# Editing an antibody Fv against bacterial ThiS

The most distinctive residue at this site was an arginine on a target loop, which the starting antibody surrounded with acidic, aromatic and aliphatic side chains. The target was the bacterial thiamine biosynthesis protein ThiS. All structures were computed, and every verdict on binding came from a prediction about the interface, not a measurement.

Target sequence: MKVRLRNPDRELEVSGDRRVHDVLVELGIDPDTVLVIRDRELLTREDRVGEQDLVEIRPVISGGAGRTT

Starting Fv: VH: EVQLVESGGGLVQPGGSLRLSCAASGYSISRYGMHWVRQAPGKGLEWIGGIIFPKGYTIFSPKFKGRFTISADTSKNTAYLQMNSLRAEDTAVYYCARFDFFVSYEYWGQGTLVTVSS VL: DIQMTQSPSSLSASVGDRVTITCRASSSIDDDYLHWYQQKPGKAPKLLIYSASSLQSGVPSRFSGSRSGTDFTLTISSLQPEDFATYYCQQDEDYPTFGQGTKVEIK

Computed backbone of the complex, before any changes:
């Protein structure tokens, strides 16, 4: 499966047929720091990805000066 | 068919509070972002903030100084905007819009009018 | 944050005219993060163009978007009576911000 990273932009190939969590661990990405997108939808760590999927990984934007949580 | 319906607008006194709801149908709100955008009469569009799933992170324009909070109830497929310490300049039509990292704001509600006046 | 400045603030044009609206970002942004909306009185905004130049489904082909340097442009190739509206650009590379709007009036 293809993985597109944002900020900086790059593409990787990894094995699919796994949970999102396992993909992030293999890539050395902290699951709490990113959003994962497939087919314009946000995925959870528990969602499974297939070998033919294109998955985008973006940094989570945490609140700045306007934080309320 | 994707639909967003805002509710909870109306007349409120200065210093008051109001909670707006955005009921979504045709998709699960946990799969996209939900943002709030307002428009004062005769003015432009102003982004307020949003909630992003699956973790429910909230982001806000620095302008709102923590007076507004955003939440959601995924079991009701509904997002909320809690507005506190309301002022006359908060008088506006309030829109919810689904946020999509591909196309940004493809779907909008009809808007709900909030009037802050004595 | 990234400020979006539209010009002109308003314009009047005749049916059939070519109309051009410009949006400038206060810092360089990627095309992926620039979008155009149409808003008619009493209605919610409607997405016209996403990612600077991609036409949203159901939008007439007389609408197009382009970029030259830091300036993004919305073009209506032949203005129609139904194109009377206010137009907004919006970026989402950082916290979303909108331009101040351009009101298009039909003579």
């Amino acid at each position: 499966m293809k993985v597109r990273l944002r900020n900086p932009d790059r593409e990787l190939e990894v094995s699919g047929d796994r949970r999102v969590h396992d993909v992030l661990v293999e890539l050395g990405i902290d699951p709490d720091t990113v959003l994962v997108i497939r087919d314009r939808e946000l995925l959870t760590r528990e969602d499974r990805v297939g070998e033919q999927d294109l998955v985008e990984i973006r940094p989570v934007i945490s609140g700045g000066a306007g934080r309320t949580t | 068919e994707v639909q967003l319906v805002e509710s909870g607008g109306g007349l409120v006194q200065p210093g008051g509070s109001l909670r707006l709801s955005c009921a979504a149908s045709g998709y699960s709100i946990s799969r996209y972002g939900m943002h709030w955008v307002r428009q004062a009469p005769g003015k432009g569009l102003e982004w307020i903030g949003g909630i992003i799933f699956p973790k429910g992170y909230t982001i806000f324009s620095p302008k709102f100084k923590g007076r507004f909070t955003i939440s959601a109830d995924t079991s009701k497929n509904t997002a909320y905007l809690q507005m506190n310490s309301l002022r006359a300049e908060d008088t506006a039509v309030y829109y919810c819009a689904r946020f999509d990292f591909f196309v940004s704001y493809e779907y909008w509600g009809q808007g709900t009018l909030v009037t802050v006046s004595s | 944050d990234i400020q979006m400045t539209q010009s002109p603030s308003s314009l009047s044009a005749s049916v059939g005219d070519r109309v051009t609206i410009t949006c400038r970002a206060s810092s360089s942004i990627d095309d992926d993060y620039l979008h155009w909306y149409q808003q008619k009185p009493g209605k919610a905004p409607k997405l016209l163009i996403y990612s600077a130049s991609s036409l949203q489904s159901g939008v007439p082909s007389r609408f197009s978007g382009s970029r030259s340097g830091t300036d993004f442009t919305l073009t209506i190739s032949s203005l129609q009576p139904e194109d009377f509206a206010t137009y907004y650009c919006q970026q989402d590379e950082d916290y979303p911000t909108f331009g101040q709007g351009t009101k298009v009036e039909i003579k």

Numbering runs sequentially along each chain. Antibody residues carry HC (heavy chain) or LC (light chain), and all others belong to the target. Each trial was compared with the baseline, the best design up to that point.

That arginine, R40, formed salt bridges with HC D100 and HC E106 and lay against HC Y32, HC F102 and HC V103. HC R31 held the adjoining stretch of loop, while HC F101 rested on the strand residues L35, I37 and R58.

## Trial 1: HC 32 and 98

Changing HC Y to W at position 32 and HC R to E at position 98 ranked far worse. The tyrosine in CDR-H1 had packed against R40 and E41, and HC R98 had placed a positive charge near R40. Reversing that charge looked sensible, but the variant had no reliable pose. Tryptophan may have been too bulky, or HC R98 may have supported CDR-H3.

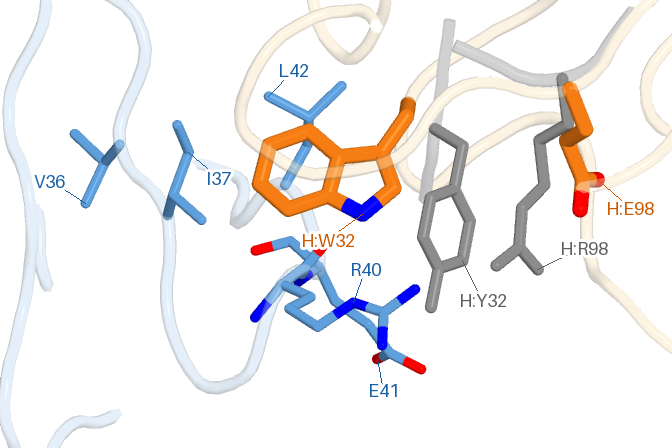
HC Y to W at position 32 and HC R to E at position 98, overlaid on the baseline pose near target R40 and E41, with old side chains gray, new ones orange and target residues blue. The close-ups each come from a single predicted structure, whose polar contacts are dashed; a bond that most other predictions lack is treated as absent in the text.

## Trial 2: HC 32 and 58

HC Y to T at position 32, paired with HC T to R at position 58, was a large predicted loss. No convincing complex emerged. Threonine probably could not replace the ring's packing on R40 and E41, although the new arginine in CDR-H2, where HC T58 had only grazed T68, could also have been responsible.

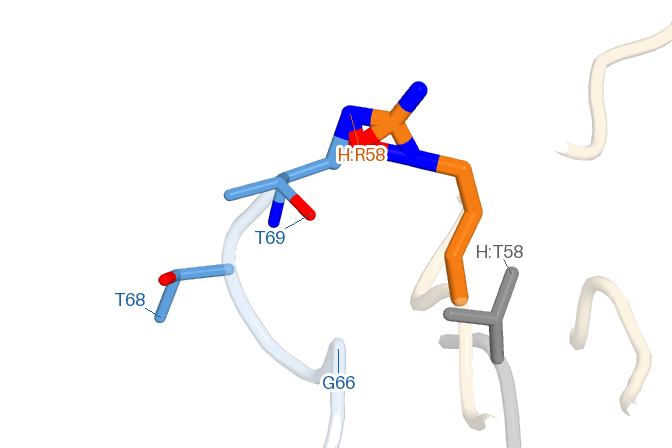
HC T to R at position 58, with target G66, T68 and T69.

## Trial 3: HC 59 and LC 33

With HC I to H at position 59 and LC Y to E at position 33, the modelled interface improved. The isoleucine in CDR-H2 had only brushed I61 and G63, whereas histidine packed on S62. A polar ring plausibly suited this glycine-rich tail, with its exposed backbone.

LC E33 gave up the tyrosine's hydrogen bond to R58 and found no stable partner. The pose also shifted, and HC D100 stopped packing on R40 while keeping its salt bridge. Neither edit could be credited alone, and both entered the baseline.

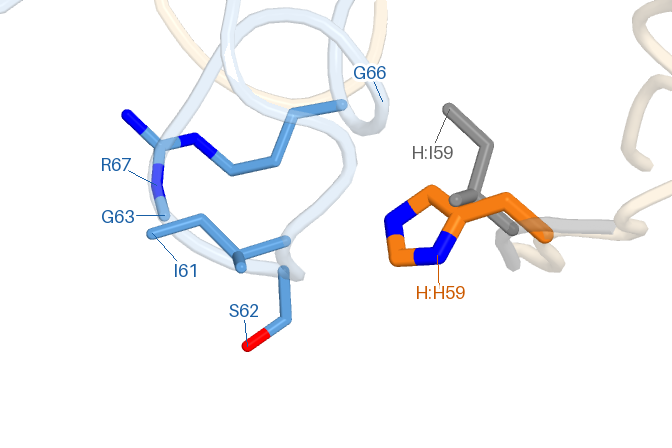
HC I to H at position 59, with target I61, S62 and G63.

## Trial 4: HC 53 and 101

HC F to D at position 53 and HC F to G at position 101 were predicted to be very harmful. HC F53 had made only glancing contact with L35 and L42, but HC F101 in CDR-H3 had covered L35, I37 and R58. The variant could not be placed confidently, likely because it removed that ring and put a charge near two leucines.

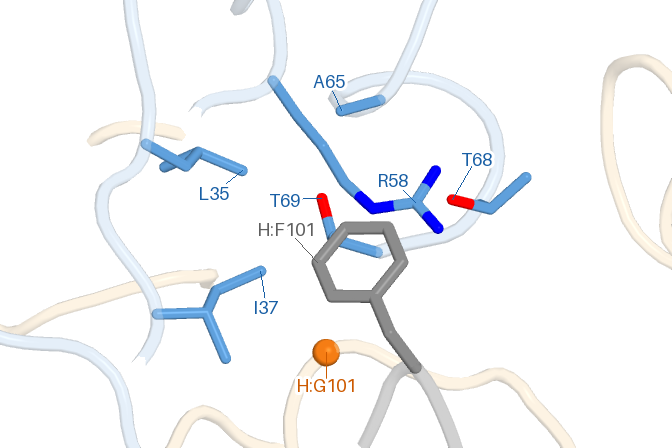
HC F to G at position 101, overlaid on the baseline pose beside target L35, I37 and R58.

## Trial 5: HC 55 and 100

The variant with HC K to N at position 55 and HC D to W at position 100 ranked worse. The lysine's salt bridge to D32, on a target helix, became a hydrogen bond to that residue's backbone. The tryptophan traded the aspartate's salt bridge with R40 for packing on I37, R40, E41 and L42.

In the shifted pose, HC H35 and HC F99 reached A65 and HC Y32 bonded to the R40 backbone, but HC F101 left L35 and HC F102 left R40. The new contacts apparently did not repay the lost charge pairing and aromatic packing.

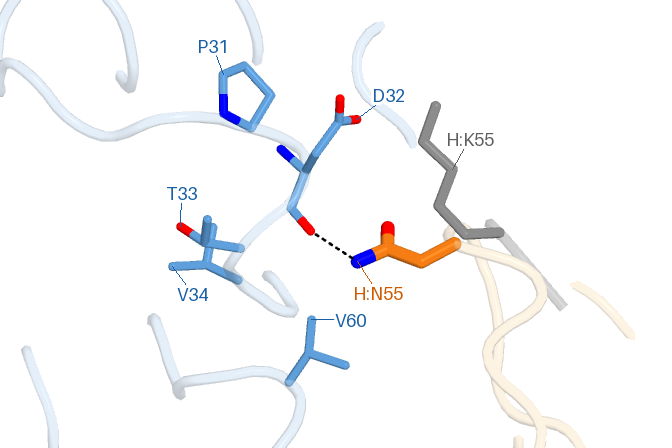
HC K to N at position 55, with target D32, T33 and V34.

## Trial 6: HC 52 and 106

The modelled interface deteriorated sharply with HC I to M at position 52 and HC E to L at position 106. The isoleucine had packed on L35 and L42, and the glutamate had paired with R40. No dependable pose remained. Methionine stayed hydrophobic while leucine erased a charge, so the missing salt bridge was the more obvious suspect.

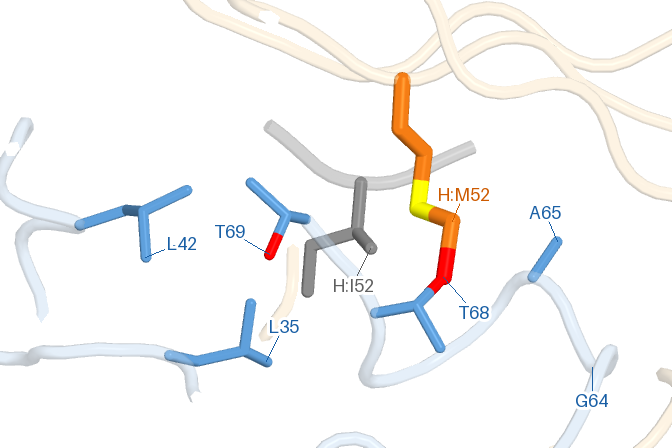
HC I to M at position 52, with target L35, L42 and A65.

## Trial 7: HC 35 and LC 95

HC Y replacing H at position 35 and LC E replacing Y at position 95 were predicted to bind worse. Neither position touched the target consistently before or after, so the contacts did not explain the loss.

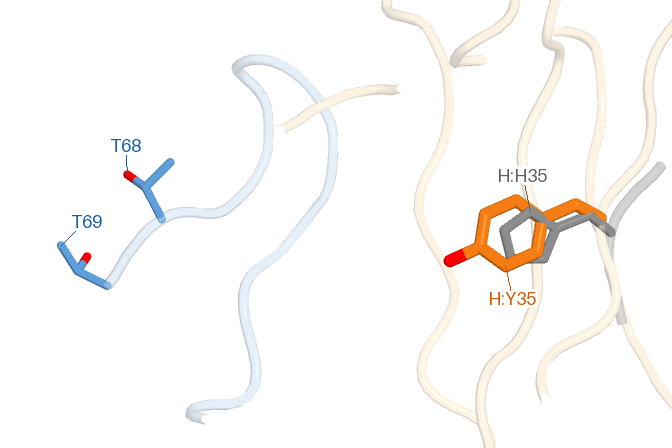
HC H to Y at position 35, with target T68 and T69.

## Trial 8: HC 31 and 106

A large predicted loss followed HC R to K at position 31 and HC E to P at position 106. HC R31 had packed on E41, hydrogen-bonded to the L42 backbone and formed a salt bridge with D47. Lysine kept the charge but lacked arginine's broad hydrogen-bonding head, while proline removed a salt bridge to R40 and may have distorted CDR-H3. Either could explain why no credible pose was found.

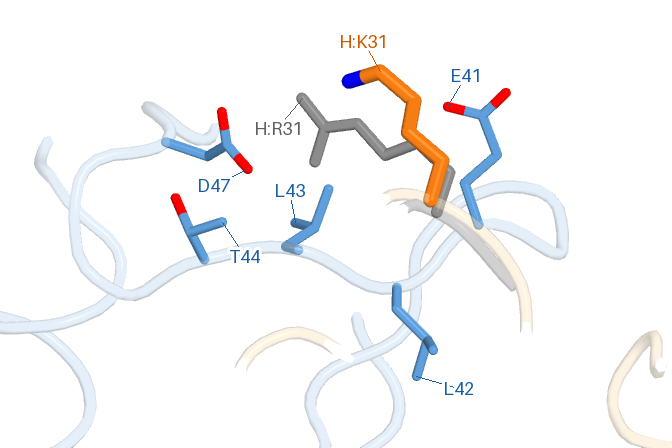
HC R to K at position 31, overlaid on the baseline pose beside target E41, L42 and D47.

## Trial 9: HC 35 and 103

HC H to D at position 35 with HC V to A at position 103 ranked far below the baseline. The histidine had no steady target contact, while the valine had leaned on R40. With no trustworthy pose to inspect, thinner packing on R40 and a charge within the antibody's core were both possible causes.

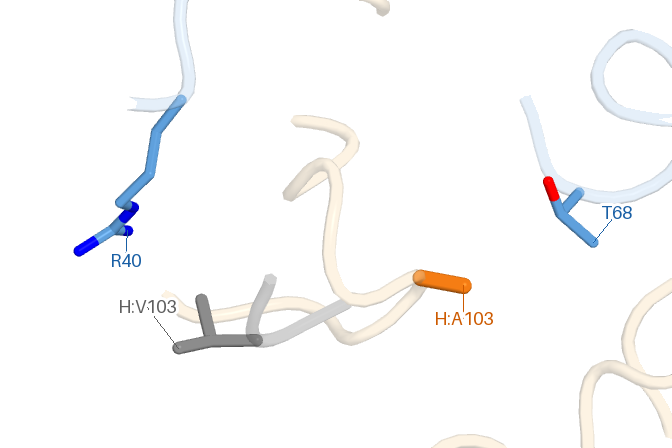
HC V to A at position 103, overlaid on the baseline pose near target R40.

## Trial 10: HC 100 and LC 95

Changing HC D to G at position 100 and LC Y to G at position 95 was predicted to do serious harm. The aspartate's salt bridge to R40 was removed, and the complex could not be modelled confidently. LC Y95 had no lasting target contact, but glycines in both third CDRs may also have loosened the binding surface.

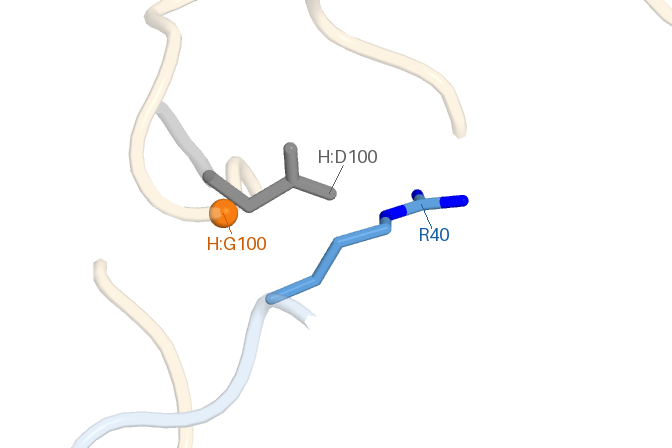
HC D to G at position 100, overlaid on the baseline pose near target R40.

## Trial 11: HC 99 and 101

HC F to T at position 99 and HC F to E at position 101 were predicted to bind much worse. HC F99 had not been a regular contact, whereas HC F101 had lain across L35, I37 and R58. Glutamate might have paired with R58, but it was a poor chemical match for leucine and isoleucine, and no pose was convincing.

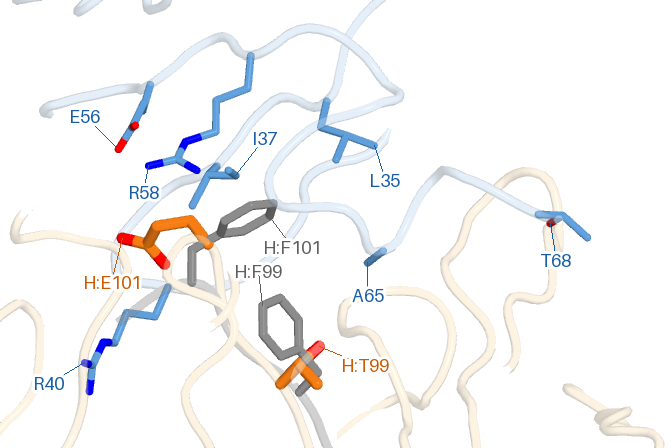
HC F to E at position 101 and HC F to T at position 99, with target L35, I37 and R58.

## Trial 12: HC 31 and LC 95

After HC R to L at position 31 and LC Y to H at position 95, the design ranked much worse. Leucine could supply neither the salt bridge to D47 nor a side-chain hydrogen bond to L42. That probably contributed to the lack of a reliable pose, though an indirect effect of replacing LC Y95 remained possible.

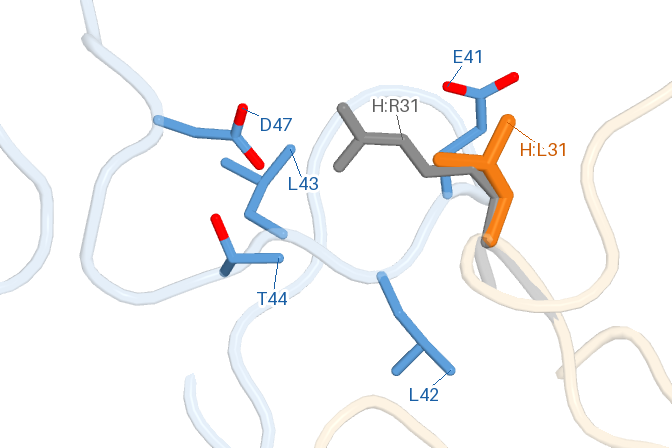
HC R to L at position 31, overlaid on the baseline pose beside target E41, L42 and D47.

## Trial 13: HC 32 and LC 95

HC Y to R at position 32 plus LC Y to L at position 95 produced a steep predicted loss. In place of the tyrosine's packing on E41, the arginine packed on R40 and bonded to its backbone, bringing like charges together. HC D100 regained packing on R40 and LC E33 paired with R6, while LC L95 made no steady contact. Repulsion or the missing rings may have outweighed those additions.

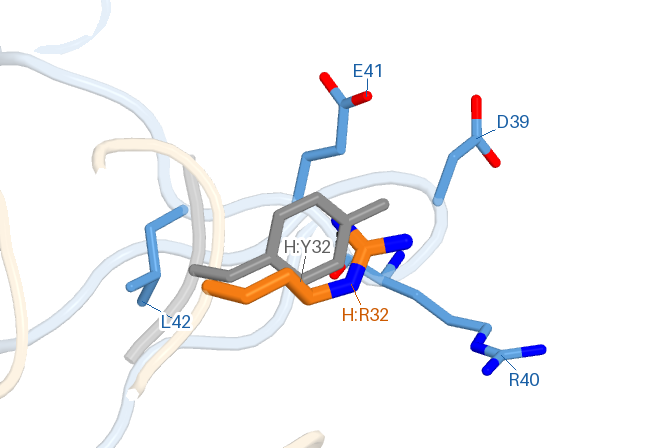
HC Y to R at position 32, with target D39, R40 and E41.

## Trial 14: HC 33 and LC 94

HC G to W at position 33 and LC D to E at position 94 were predicted to be helpful. The glycine in CDR-H1 had scarcely reached L42, while tryptophan packed on L35 and A65, apparently filling space between strand and tail. In CDR-L3, the aspartate's faint contact with S62 gave way to backbone-to-backbone hydrogen bonds with A65 and G66, suggesting a change in placement more than a role for the acid itself.

As the pose shifted, HC Y32 regained R40, HC W47 met A65 and HC H59 met G63. In CDR-H2, HC I52 left L35, HC P54 left T44 and HC Y57 left V60. Both edits joined the baseline, their separate contributions unknown.

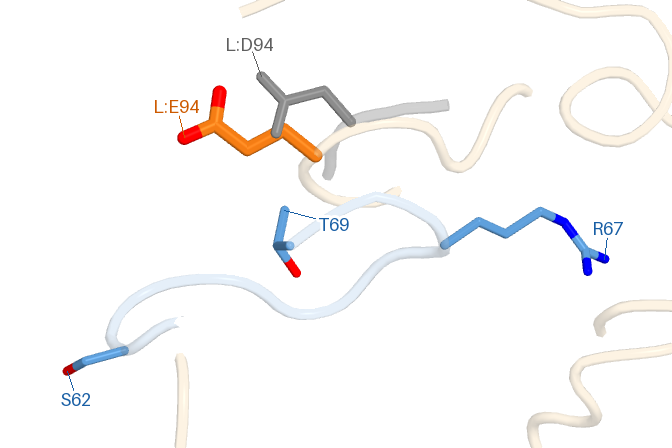
LC D to E at position 94, with target S62, R67 and T69.

## Trial 15: HC 101 and 103

With HC F to T at position 101 and HC V to W at position 103, the modelled interface deteriorated badly. HC F101 had by now added packing and a backbone hydrogen bond with R67 to its strand contacts, and HC V103 still lay against R40. No confident placement survived. Threonine was probably too small for its patch, and tryptophan may have crowded R40.

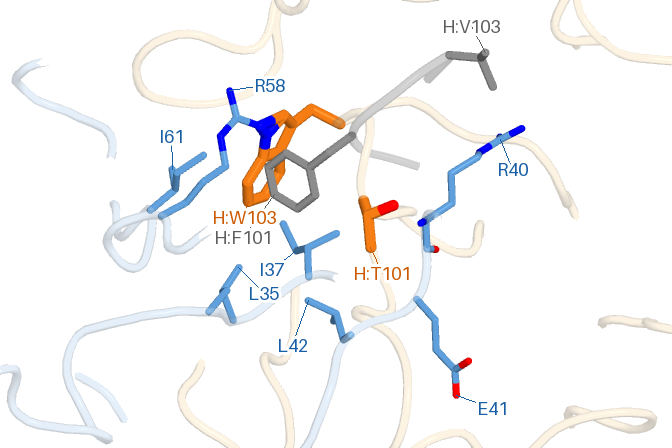
HC F to T at position 101 and HC V to W at position 103, with target L35, I37, R40 and R58.

## Trial 16: HC 52 and 57

The pair HC I to L at position 52 and HC Y to G at position 57 ranked better. Leucine packed on A65 as isoleucine had, and position 57 had no steady contact either way. HC K55 no longer sat near the like-charged R45, which may have helped, but the contacts explained little of the gain. Both edits were kept.

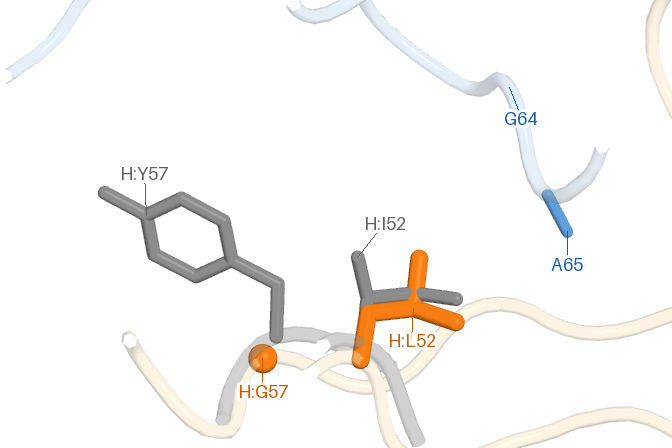
HC I to L at position 52 and HC Y to G at position 57, with target G64 and A65.

## The resulting design

Trial 16 gave the best design, which ranked far better than the start, with moderate confidence in its predicted interface. It carried HC W33, HC L52, HC G57, HC H59, LC E33 and LC E94.

Final Fv: VH: EVQLVESGGGLVQPGGSLRLSCAASGYSISRYWMHWVRQAPGKGLEWIGGILFPKGGTHFSPKFKGRFTISADTSKNTAYLQMNSLRAEDTAVYYCARFDFFVSYEYWGQGTLVTVSS VL: DIQMTQSPSSLSASVGDRVTITCRASSSIDDDELHWYQQKPGKAPKLLIYSASSLQSGVPSRFSGSRSGTDFTLTISSLQPEDFATYYCQQDEEYPTFGQGTKVEIK

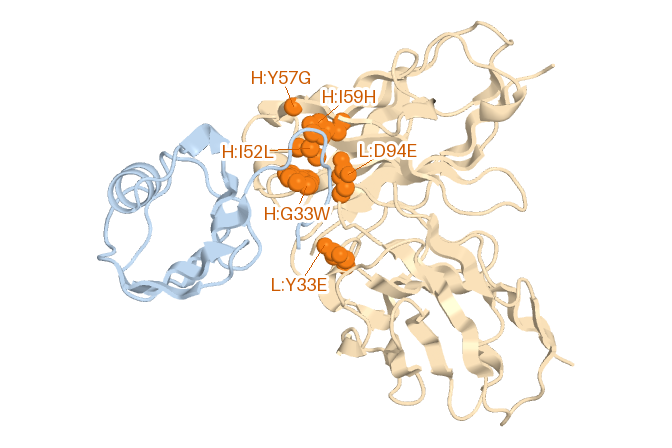
The final complex, with the target pale blue, the binder pale orange and side chains changed from the start as orange spheres.

## What this target wants

The predictions favored acids at HC 100 and HC 106 to pair with R40, with HC Y32, HC F102 and HC V103 packed around it. They also favored arginine at HC 31 for E41, L42 and D47, and phenylalanine at HC 101 for L35, I37 and R58.

The best model held the target's tail as well. HC W33 bridged L35 and A65, HC L52 added nonpolar packing on A65, and HC H59 bonded to the backbone of G63 and G64. LC positions 92 to 94 bonded backbone to backbone along A65 to R67, with LC D92 forming a salt bridge to R67.

Because edits came in pairs, these preferences remained inferences. The predictions argued against removing the acids around R40, adding positive charge beside it, putting small or charged residues at HC 101, or replacing HC R31 or HC Y32. Every variant that changed HC H35 or LC Y95 also ranked worse, so a lack of direct contact was no assurance that a position was free to edit.